# Shaping a nanobody to fit a PIN domain

A tyrosine sits near the end of a helix in our target, a PIN domain-containing protein from Bacteroidota. It offers a binder both an aromatic ring to lean on and a hydroxyl for hydrogen bonding. Here a script makes substitutions in a nanobody aimed at this surface, and each variant is compared with the best design so far, the reference. Every structure and binding effect below is computed, and none is measured.

Target sequence: MDRIFVDTDVIIDLLIDRKPFSDQAAIILSLSEYGNFKVYVSALTFANCYYILRKFSSHQKVISKLVQLSQIVEIMNVTKESILYSLHSSFKDFEDSIQHETAKSDTQIKLLITRNIKDYRKSNLSILSPEDYLKSL

Starting nanobody: EVQLVESGGGLVQAGESLRLSCAASGSQPQQTQNGWYRQPPGKQREGVAAIMNNLTPIYAESVKGRFAISKANAKNTVYLQMNSLRPEDTAVYYCKVHPKPWGYWGQGTQVTVSS

In silico complex, binder last:
Amino acid sequence: MDRIFVDTDVIIDLLIDRKPFSDQAAIILSLSEYGNFKVYVSALTFANCYYILRKFSSHQKVISKLVQLSQIVEIMNVTKESILYSLHSSFKDFEDSIQHETAKSDTQIKLLITRNIKDYRKSNLSILSPEDYLKSL
Amino acid sequence: EVQLVESGGGLVQAGESLRLSCAASGSQPQQTQNGWYRQPPGKQREGVAAIMNNLTPIYAESVKGRFAISKANAKNTVYLQMNSLRPEDTAVYYCKVHPKPWGYWGQGTQVTVSS
Repeated sequence: MDRIFVDTDVIIDLLIDRKPFSDQAAIILSLSEYGNFKVYVSALTFANCYYILRKFSSHQKVISKLVQLSQIVEIMNVTKESILYSLHSSFKDFEDSIQHETAKSDTQIKLLITRNIKDYRKSNLSILSPEDYLKSL
Repeated sequence: EVQLVESGGGLVQAGESLRLSCAASGSQPQQTQNGWYRQPPGKQREGVAAIMNNLTPIYAESVKGRFAISKANAKNTVYLQMNSLRPEDTAVYYCKVHPKPWGYWGQGTQVTVSS
């Protein structure tokens, strides 16, 4: 069963319903429930999603959505090593460096899904947009 | 608002077939993913089969070749044909419309397969 990492911006698109990207993200998560692949996200994704969603919804509504998300995805630890590496990396975006290092911590993860492909141009992982990933299935 | 009603469940013997139906009523979202899920006794809910805007259905490995999903768009109805049933197929079967985790869910129909 393939392990794919989905970056925070894709999960945020789903949770705030940013069209057309929310539909693509929703389909990827839904298809993972059939057992052919599994979606991995960082623990940082949950913190960022909570922060963003609280601008639009109550604590209770935000937590309910995050509980549902947690039932579908695998949550990966963000380690001290990932942070320290990211503080000295050449990534333009600090959070993207953390996401990348988190994905690399599992050697079975070969693919990272993001809308910001250029941010990961130096990666040895396969980097696909949600749209391109769905076309490949 | 969408209401989903599953039907066609029941008690059958191993090797028999059942056809589940999921009828949608109310205001309907356009062109969404339709899926069947199941929850076996004491286990987490799992995906069984899905049909998407494109034409290729998706199946869980455990049901490939035995189950077939189809959709009658004119009736807003999704079917799950379940052949060669096994005791491990015993579960409450749910239909879902829309791919979001909080999409529209039916109330479920029980399928029990005895040996």

Residues are numbered sequentially along each chain, not by an antibody scheme. At the start, the nanobody's framework and CDR2 loop meet that tyrosine, target Y34, while CDR1 and CDR3 reach neighbouring helical surfaces.

## Round 1: A50D, I58Q, Y59G

All three substitutions fall in CDR2. Binder A50 rests on target Y34, binder I58 covers target L31 and Y34, and binder Y59 grazes target Y34 and N36.

With these in place, predicted binding falls sharply. No reliable pose emerges, so the cause is uncertain, though burying aspartate's charge against a ring could be costly.

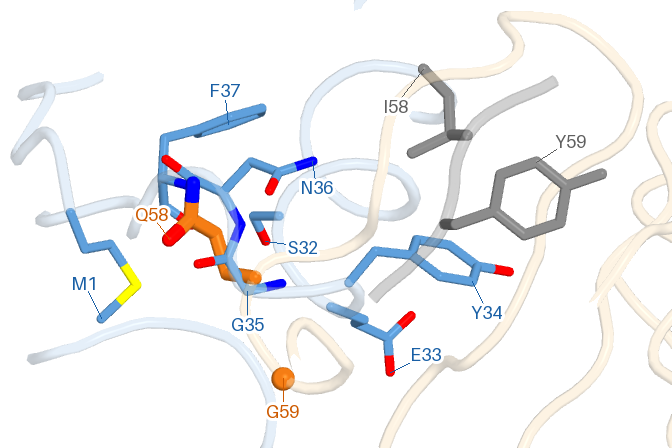
I58Q and Y59G laid onto the earlier pose near target E33, Y34 and N36, with old side chains gray, new ones orange and target residues blue. In every panel, a dashed line is a polar contact in that particular model; only those that persist from model to model count as bonds in the text.

## Round 2: I58Y

The isoleucine over target L31 and Y34 becomes tyrosine. Should the binder carry I58Y, its affinity is predicted to rise greatly, making this the reference.

The ring keeps both partners, reaches target L137, and packs against and hydrogen-bonds to target N36. The binder's backbone also gains hydrogen bonds, from A49 to target Y34 and from Y59 and E61 to target N36. A larger side chain with a polar tip apparently seats this whole stretch better.

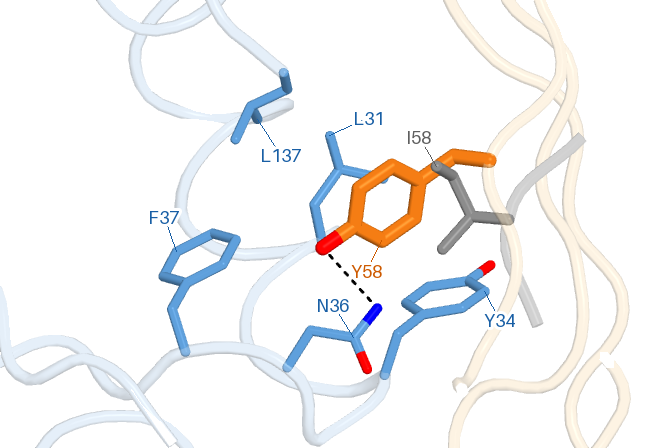
I58Y beside target L31, Y34, N36, F37 and L137.

## Round 3: H98R

Binder H98, in CDR3, has no lasting target contact. Against the target, the H98R variant is predicted to perform far worse than the reference.

The arginine only brushes target S30, while binder P99 loses target A26 and I27, suggesting a disturbed loop.

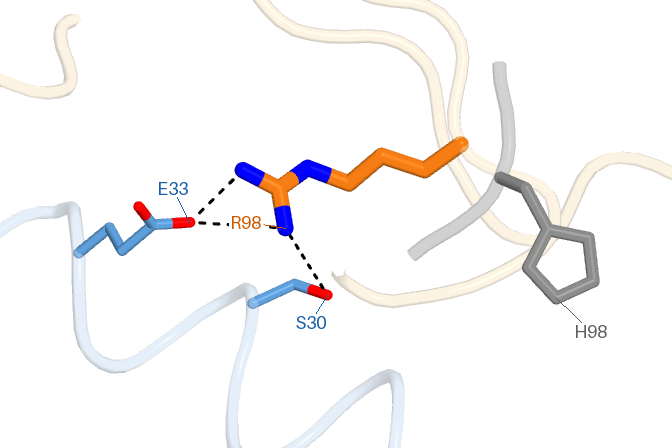
H98R near target S30 and E33.

## Round 4: G35K, Y58V, Y59S

Binder G35 in CDR1 skims target Y34. Binder Y58 spans target L31, Y34, N36 and L137, and its neighbour Y59 bonds to target N36 through the backbone.

The modelled effect is a steep drop in target engagement, with no dependable pose. Lysine may crowd the interface, and valine lacks tyrosine's reach, but their effects cannot be separated.

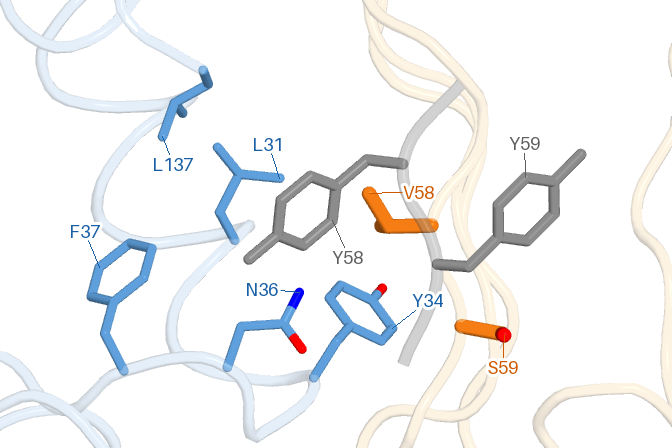
Y58V and Y59S with target L31, Y34, N36 and L137.

## Round 5: T32A, N53I, H98R

Binder T32 in CDR1 leans on target D23, while binder N53 in CDR2 and H98 make no steady contact. Set against the reference, this variant's predicted binding is far worse.

None of the new residues holds the target, and binder P101 leaves target I72. Given round 3, H98R is a plausible contributor.

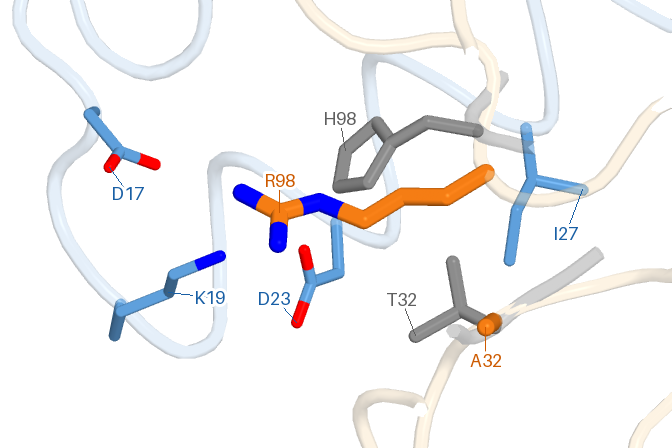
H98R and T32A with target D17, K19, D23 and I27.

## Round 6: T32R, G35A, A50L

Each position grows: binder T32 against target D23, and binder G35 and A50 beside target Y34. One would expect this variant to bind much more weakly than the reference.

It finds no convincing pose. Perhaps the target's tyrosine needs the room that small residues leave, although no substitution is isolated here.

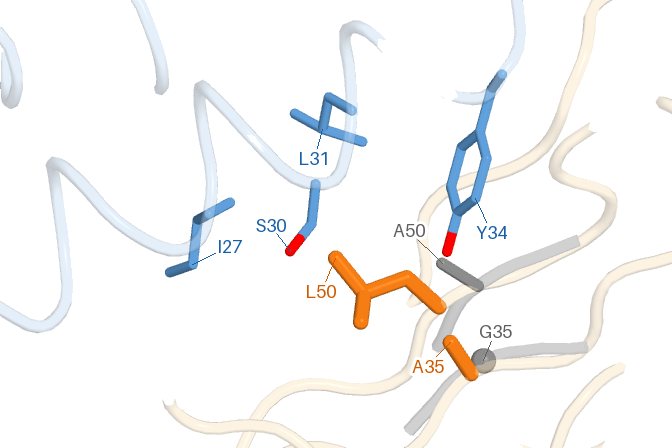
A50L and G35A near target I27, S30, L31 and Y34.

## Round 7: Q33F, T56R, H98R

Binder Q33 in CDR1 hydrogen-bonds to target S30, whereas binder T56 in CDR2 and H98 lack stable partners. With these substitutions in place, predicted binding rises, and all three carry forward.

Binder F33 lies against target I27 and S30, and binder R56 bonds to the backbone of target L137. Binder L55 gains target L134 and K135, though binder Y37 loses its bond to target S30. Since R98 stays out of contact and fares badly alone, the gain probably comes from one or both of its companions.

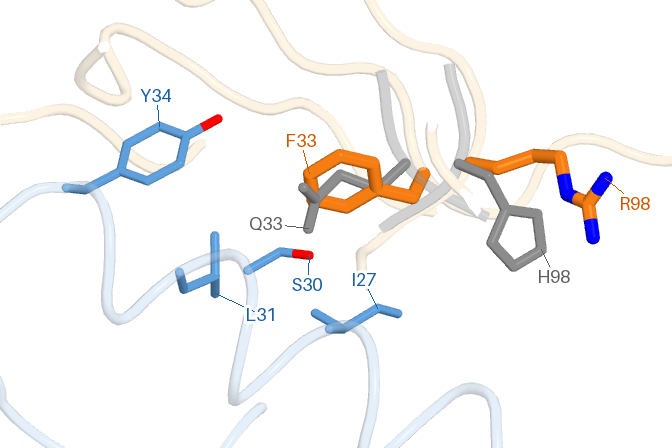
Q33F and H98R with target I27, S30, L31 and Y34.

## Round 8: Y59M

Binder Y59 holds target N36 through a backbone hydrogen bond. Should the binder carry Y59M, its affinity is expected to fall.

That bond survives, and binder Y58 even adds contact with target F37, so the contacts do not explain the decline.

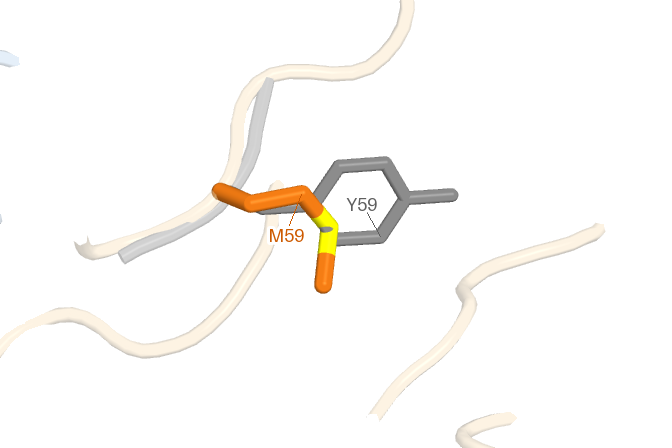
Y59M, with no target residue close enough to draw.

## Round 9: R56K, P99R, W102Y

Binder R56 bonds to target L137. In CDR3, P99 covers target A26 and I27, while W102 meets target L14, D17 and A26. In the prediction, this variant performs worse than the reference.

Binder K56 merely grazes target L137, and both CDR3 positions disengage. Those losses seem to outweigh binder F33's new contact with target Y34.

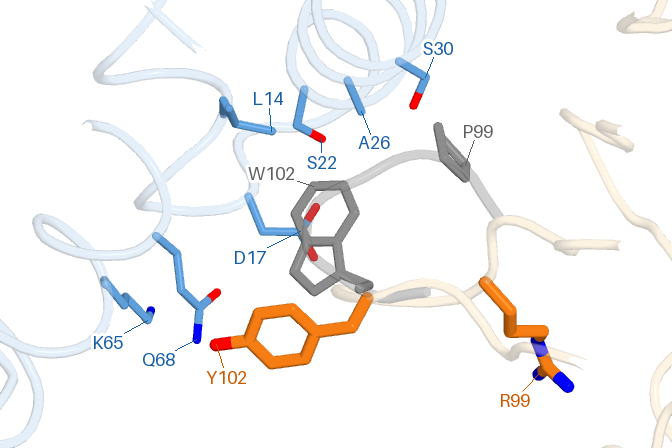
W102Y and P99R with target L14, D17, A26 and K65.

## Round 10: Y58L, P99L, K100T

Binder Y58 fills the patch around target N36, and binder P99 sits on target A26 and I27. Binder K100 forms a salt bridge with target E33, touches target I72 and bonds through its backbone to target S30. Computed target engagement is greatly reduced.

The pose shifts. Binder L58 keeps only target L31 and Y34, binder L99 lets go, and binder T100 just skims target L14. The backbone bonds to target N36 also vanish, consistent with tyrosine supporting them.

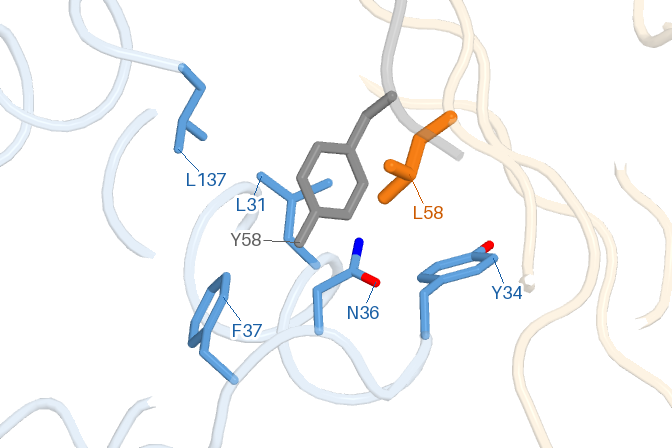
Y58L beside target L31, Y34, N36, F37 and L137.

## Round 11: N53I, K100G, P101I

Binder N53 has no steady partner, K100 engages target S30, E33 and I72, and binder P101 brushes target L14 and Q68. Predicted binding comes out better, and the variant becomes the reference.

The salt bridge goes, but binder G100 keeps the bond to target S30 and adds a backbone-to-backbone bond with target A26. Binder I101 settles on target Q68, while binder I53 remains out of contact. Glycine may let the loop approach the helix more closely.

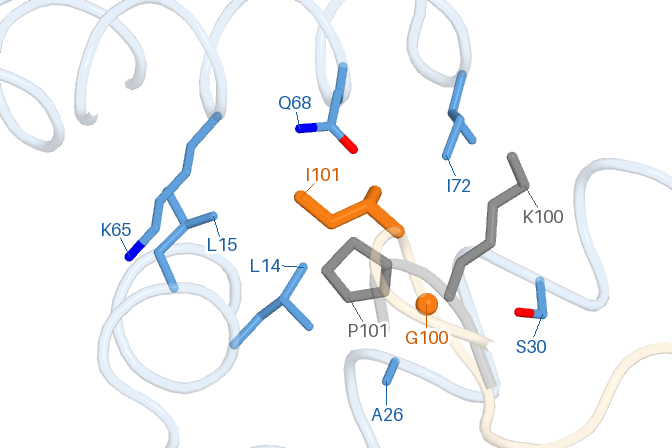
K100G and P101I with target L14, A26, S30, Q68 and I72.

## Round 12: T32A, M52D, G100A

Binder T32 now lacks steady contact, M52 in CDR2 rests on target L31, and binder G100 bonds to target A26 and S30. One would expect this variant to bind far more weakly than the reference.

Binder A32 meets target D23 and binder D52 meets target I27, but position 100 loses its bonds. Binder Y58 also loses target Y34 and its bond to target N36. Both M52D and G100A are plausible causes.

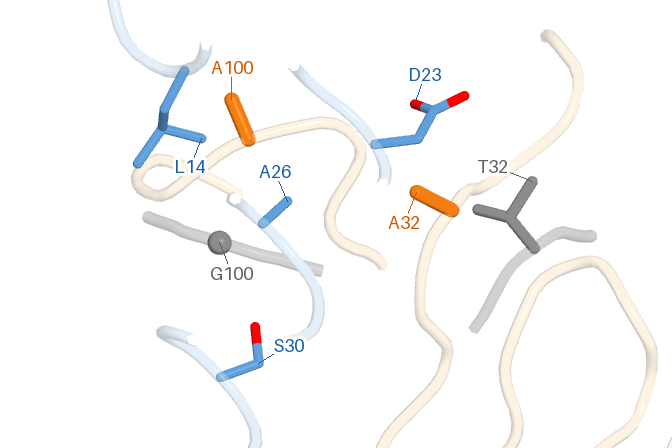
G100A and T32A with target L14, D23, A26 and S30.

## Round 13: P99Y

Tyrosine replaces the proline lying against target A26 and I27. With P99Y in place, modelled binding falls.

The ring finds no lasting partner. Binder T32 gains target D23 and I27, but binder Y58, Y59 and E61 each lose an interaction with target N36. Proline's compact, rigid shape may help seat the binder in this sequence context.

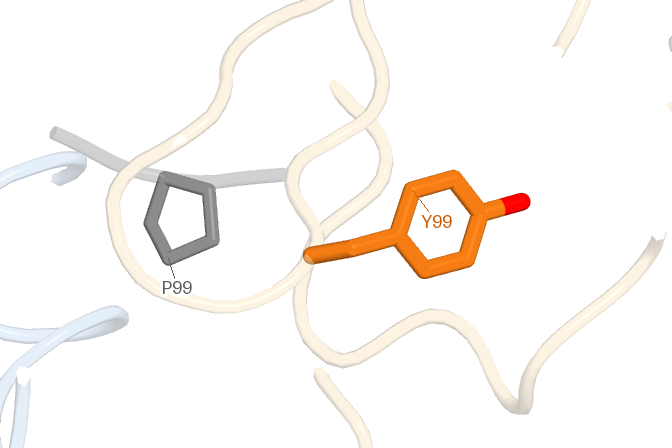
P99Y, with the old binder laid onto the new pose and no target residue near enough to draw.

## Round 14: M52D, G100A, G103S

Binder M52 contacts target L31, binder G100 bonds to target A26 and S30, and G103 in CDR3 has no steady contact. Should the binder carry all three substitutions, its predicted affinity drops steeply.

The pose shifts, with binder D52 against target I27 and only glancing contacts from binder A100 and S103. Binder G47 loses its backbone bond to target E33, and binder Y58 leaves target Y34, suggesting disruption well beyond the substituted sites.

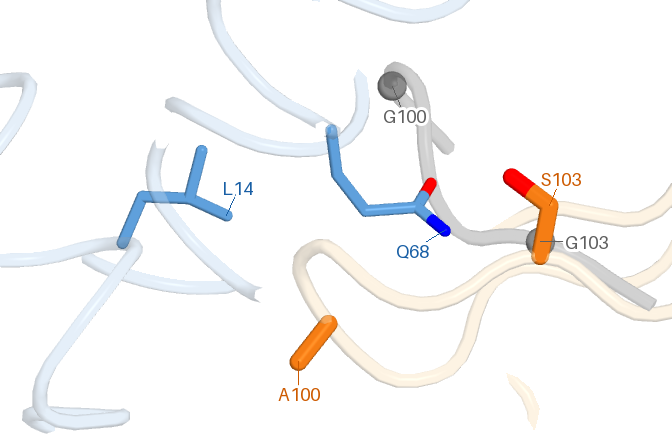
G100A and G103S near target L14 and Q68, with the old binder laid onto the new pose.

## Round 15: Y58P, Y59L, I101K

Binder Y58 nestles among target L31, Y34, N36, F37 and L137. Binder Y59 bonds to target N36, and binder I101 touches target Q68. This variant is predicted to perform far worse than the reference.

It docks differently: binder P58 meets target I27, binder L59 detaches, and binder K101 grazes target Q71. Proline removes the aromatic anchor and may also distort the backbone.

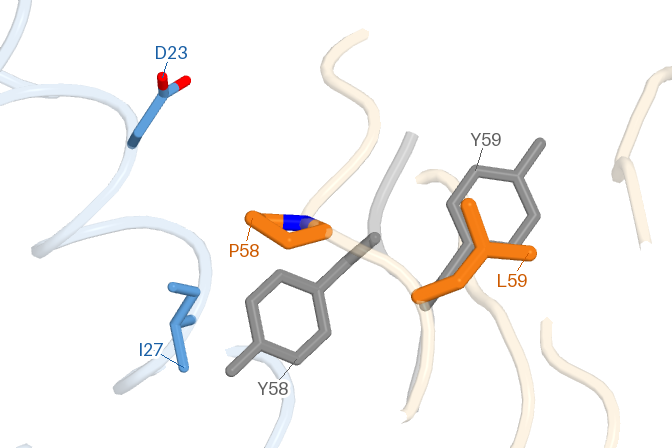
Y58P and Y59L near target D23 and I27, with the old binder laid onto the new pose.

## Round 16: M52D

Only the methionine resting on target L31 changes. Modelled target engagement is sharply reduced.

Aspartate makes no stable contact. Despite gains at binder F33 and R56, binder L55 leaves target L134, and binder Y58 loses target Y34 and its bond to target N36. A short, charged side chain likely suits this greasy patch poorly, which could explain much of rounds 12 and 14.

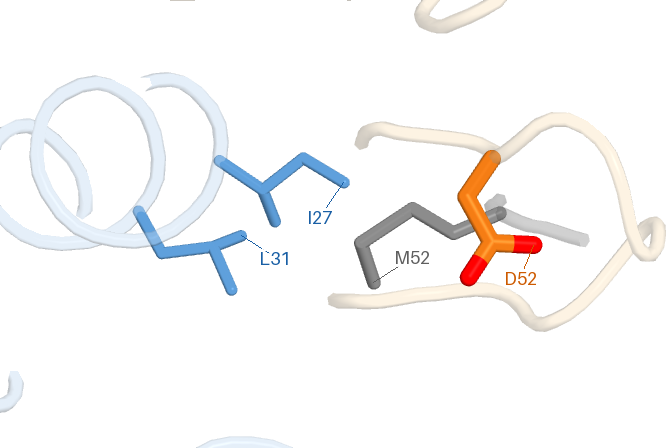
M52D near target I27 and L31.

## Round 17: T32A, N34M, P99Y

Binder T32 and N34 in CDR1 have no steady contacts, while binder P99 covers target A26 and I27. Predicted binding comes out about equal to that of the reference, which stays.

This time binder Y99 packs against target D17 and K19, hydrogen-bonding to the former, and binder A32 meets target D23. These and other gains may offset lost bonds to target E33. A substitution's effect can depend on its companions.

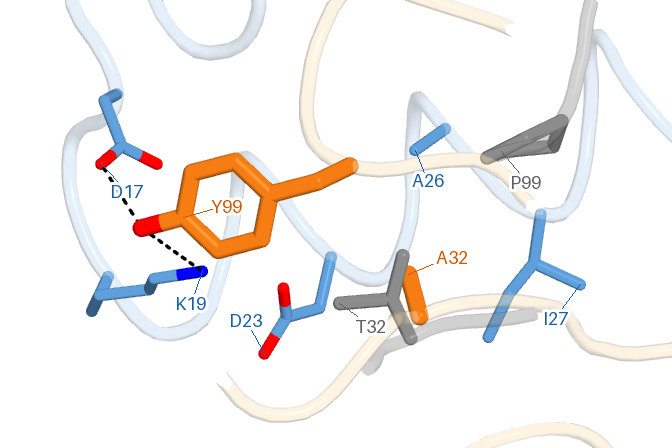
P99Y and T32A with target D17, K19, D23, A26 and I27, with the old binder laid onto the new pose.

## Round 18: G100S

Serine replaces the glycine whose backbone bonds to target A26 and S30. One would expect G100S to bind more weakly than the reference.

Serine only brushes target S30. Binder I101 leaves target Q68, and binder Y37 loses its bond to target E33. Although lysine fits the earlier loop, this version seems to need glycine's small size or flexibility.

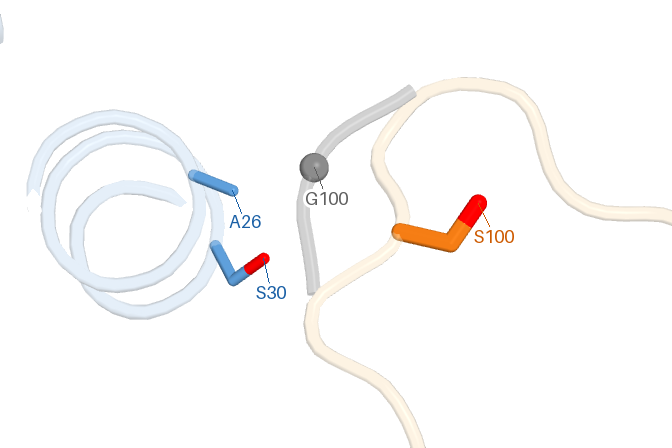
G100S beside target A26 and S30.

## What this target wants

The best design is the round 11 variant, predicted to bind far better than the start. It carries Q33F, N53I, T56R, I58Y, H98R, K100G and P101I.

Final nanobody: EVQLVESGGGLVQAGESLRLSCAASGSQPQQTFNGWYRQPPGKQREGVAAIMINLRPYYAESVKGRFAISKANAKNTVYLQMNSLRPEDTAVYYCKVRPGIWGYWGQGTQVTVSS

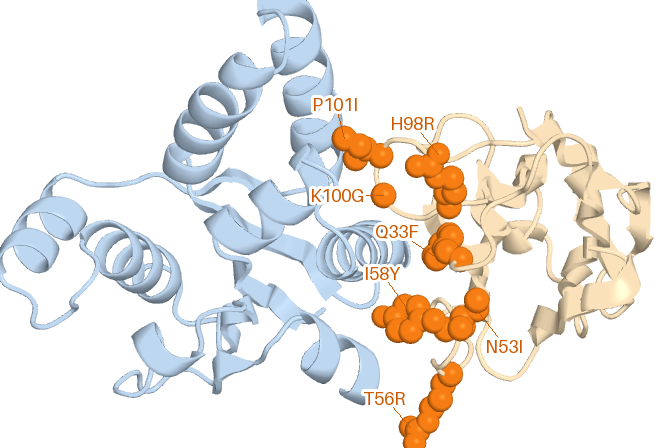
The final complex, with the target pale blue, the binder pale orange and side chains that differ from the start as orange spheres.

Above all, the predictions favor tyrosine at binder position 58, the only substitution to help on its own. It covers target L31, Y34, F37 and L137 and bonds to target N36, alongside the backbones of binder Y59 and E61. Nearby, binder Y37, G47, A49 and A50 hold the helix end at target E33 and Y34.

They also favor nonpolar packing: binder M52 on target L31, binder L55 on target L134, and binder F33 against target S30. In CDR3, the preferred arrangement puts P99 on target A26 and I27, G100 close enough for backbone bonds, I101 on target Q68, and the broad ring of W102 on target L14, L15 and K65. Binder F33 and I101 arrive in groups, so their individual worth is uncertain, as is that of I53, R56 and R98.

The predictions argue against aspartate at binder position 52, smaller side chains at 58, methionine at 59 and serine at 100. More tentatively, they favor keeping binder positions 35 and 50 small and uncharged, leaving room for the target's tyrosine.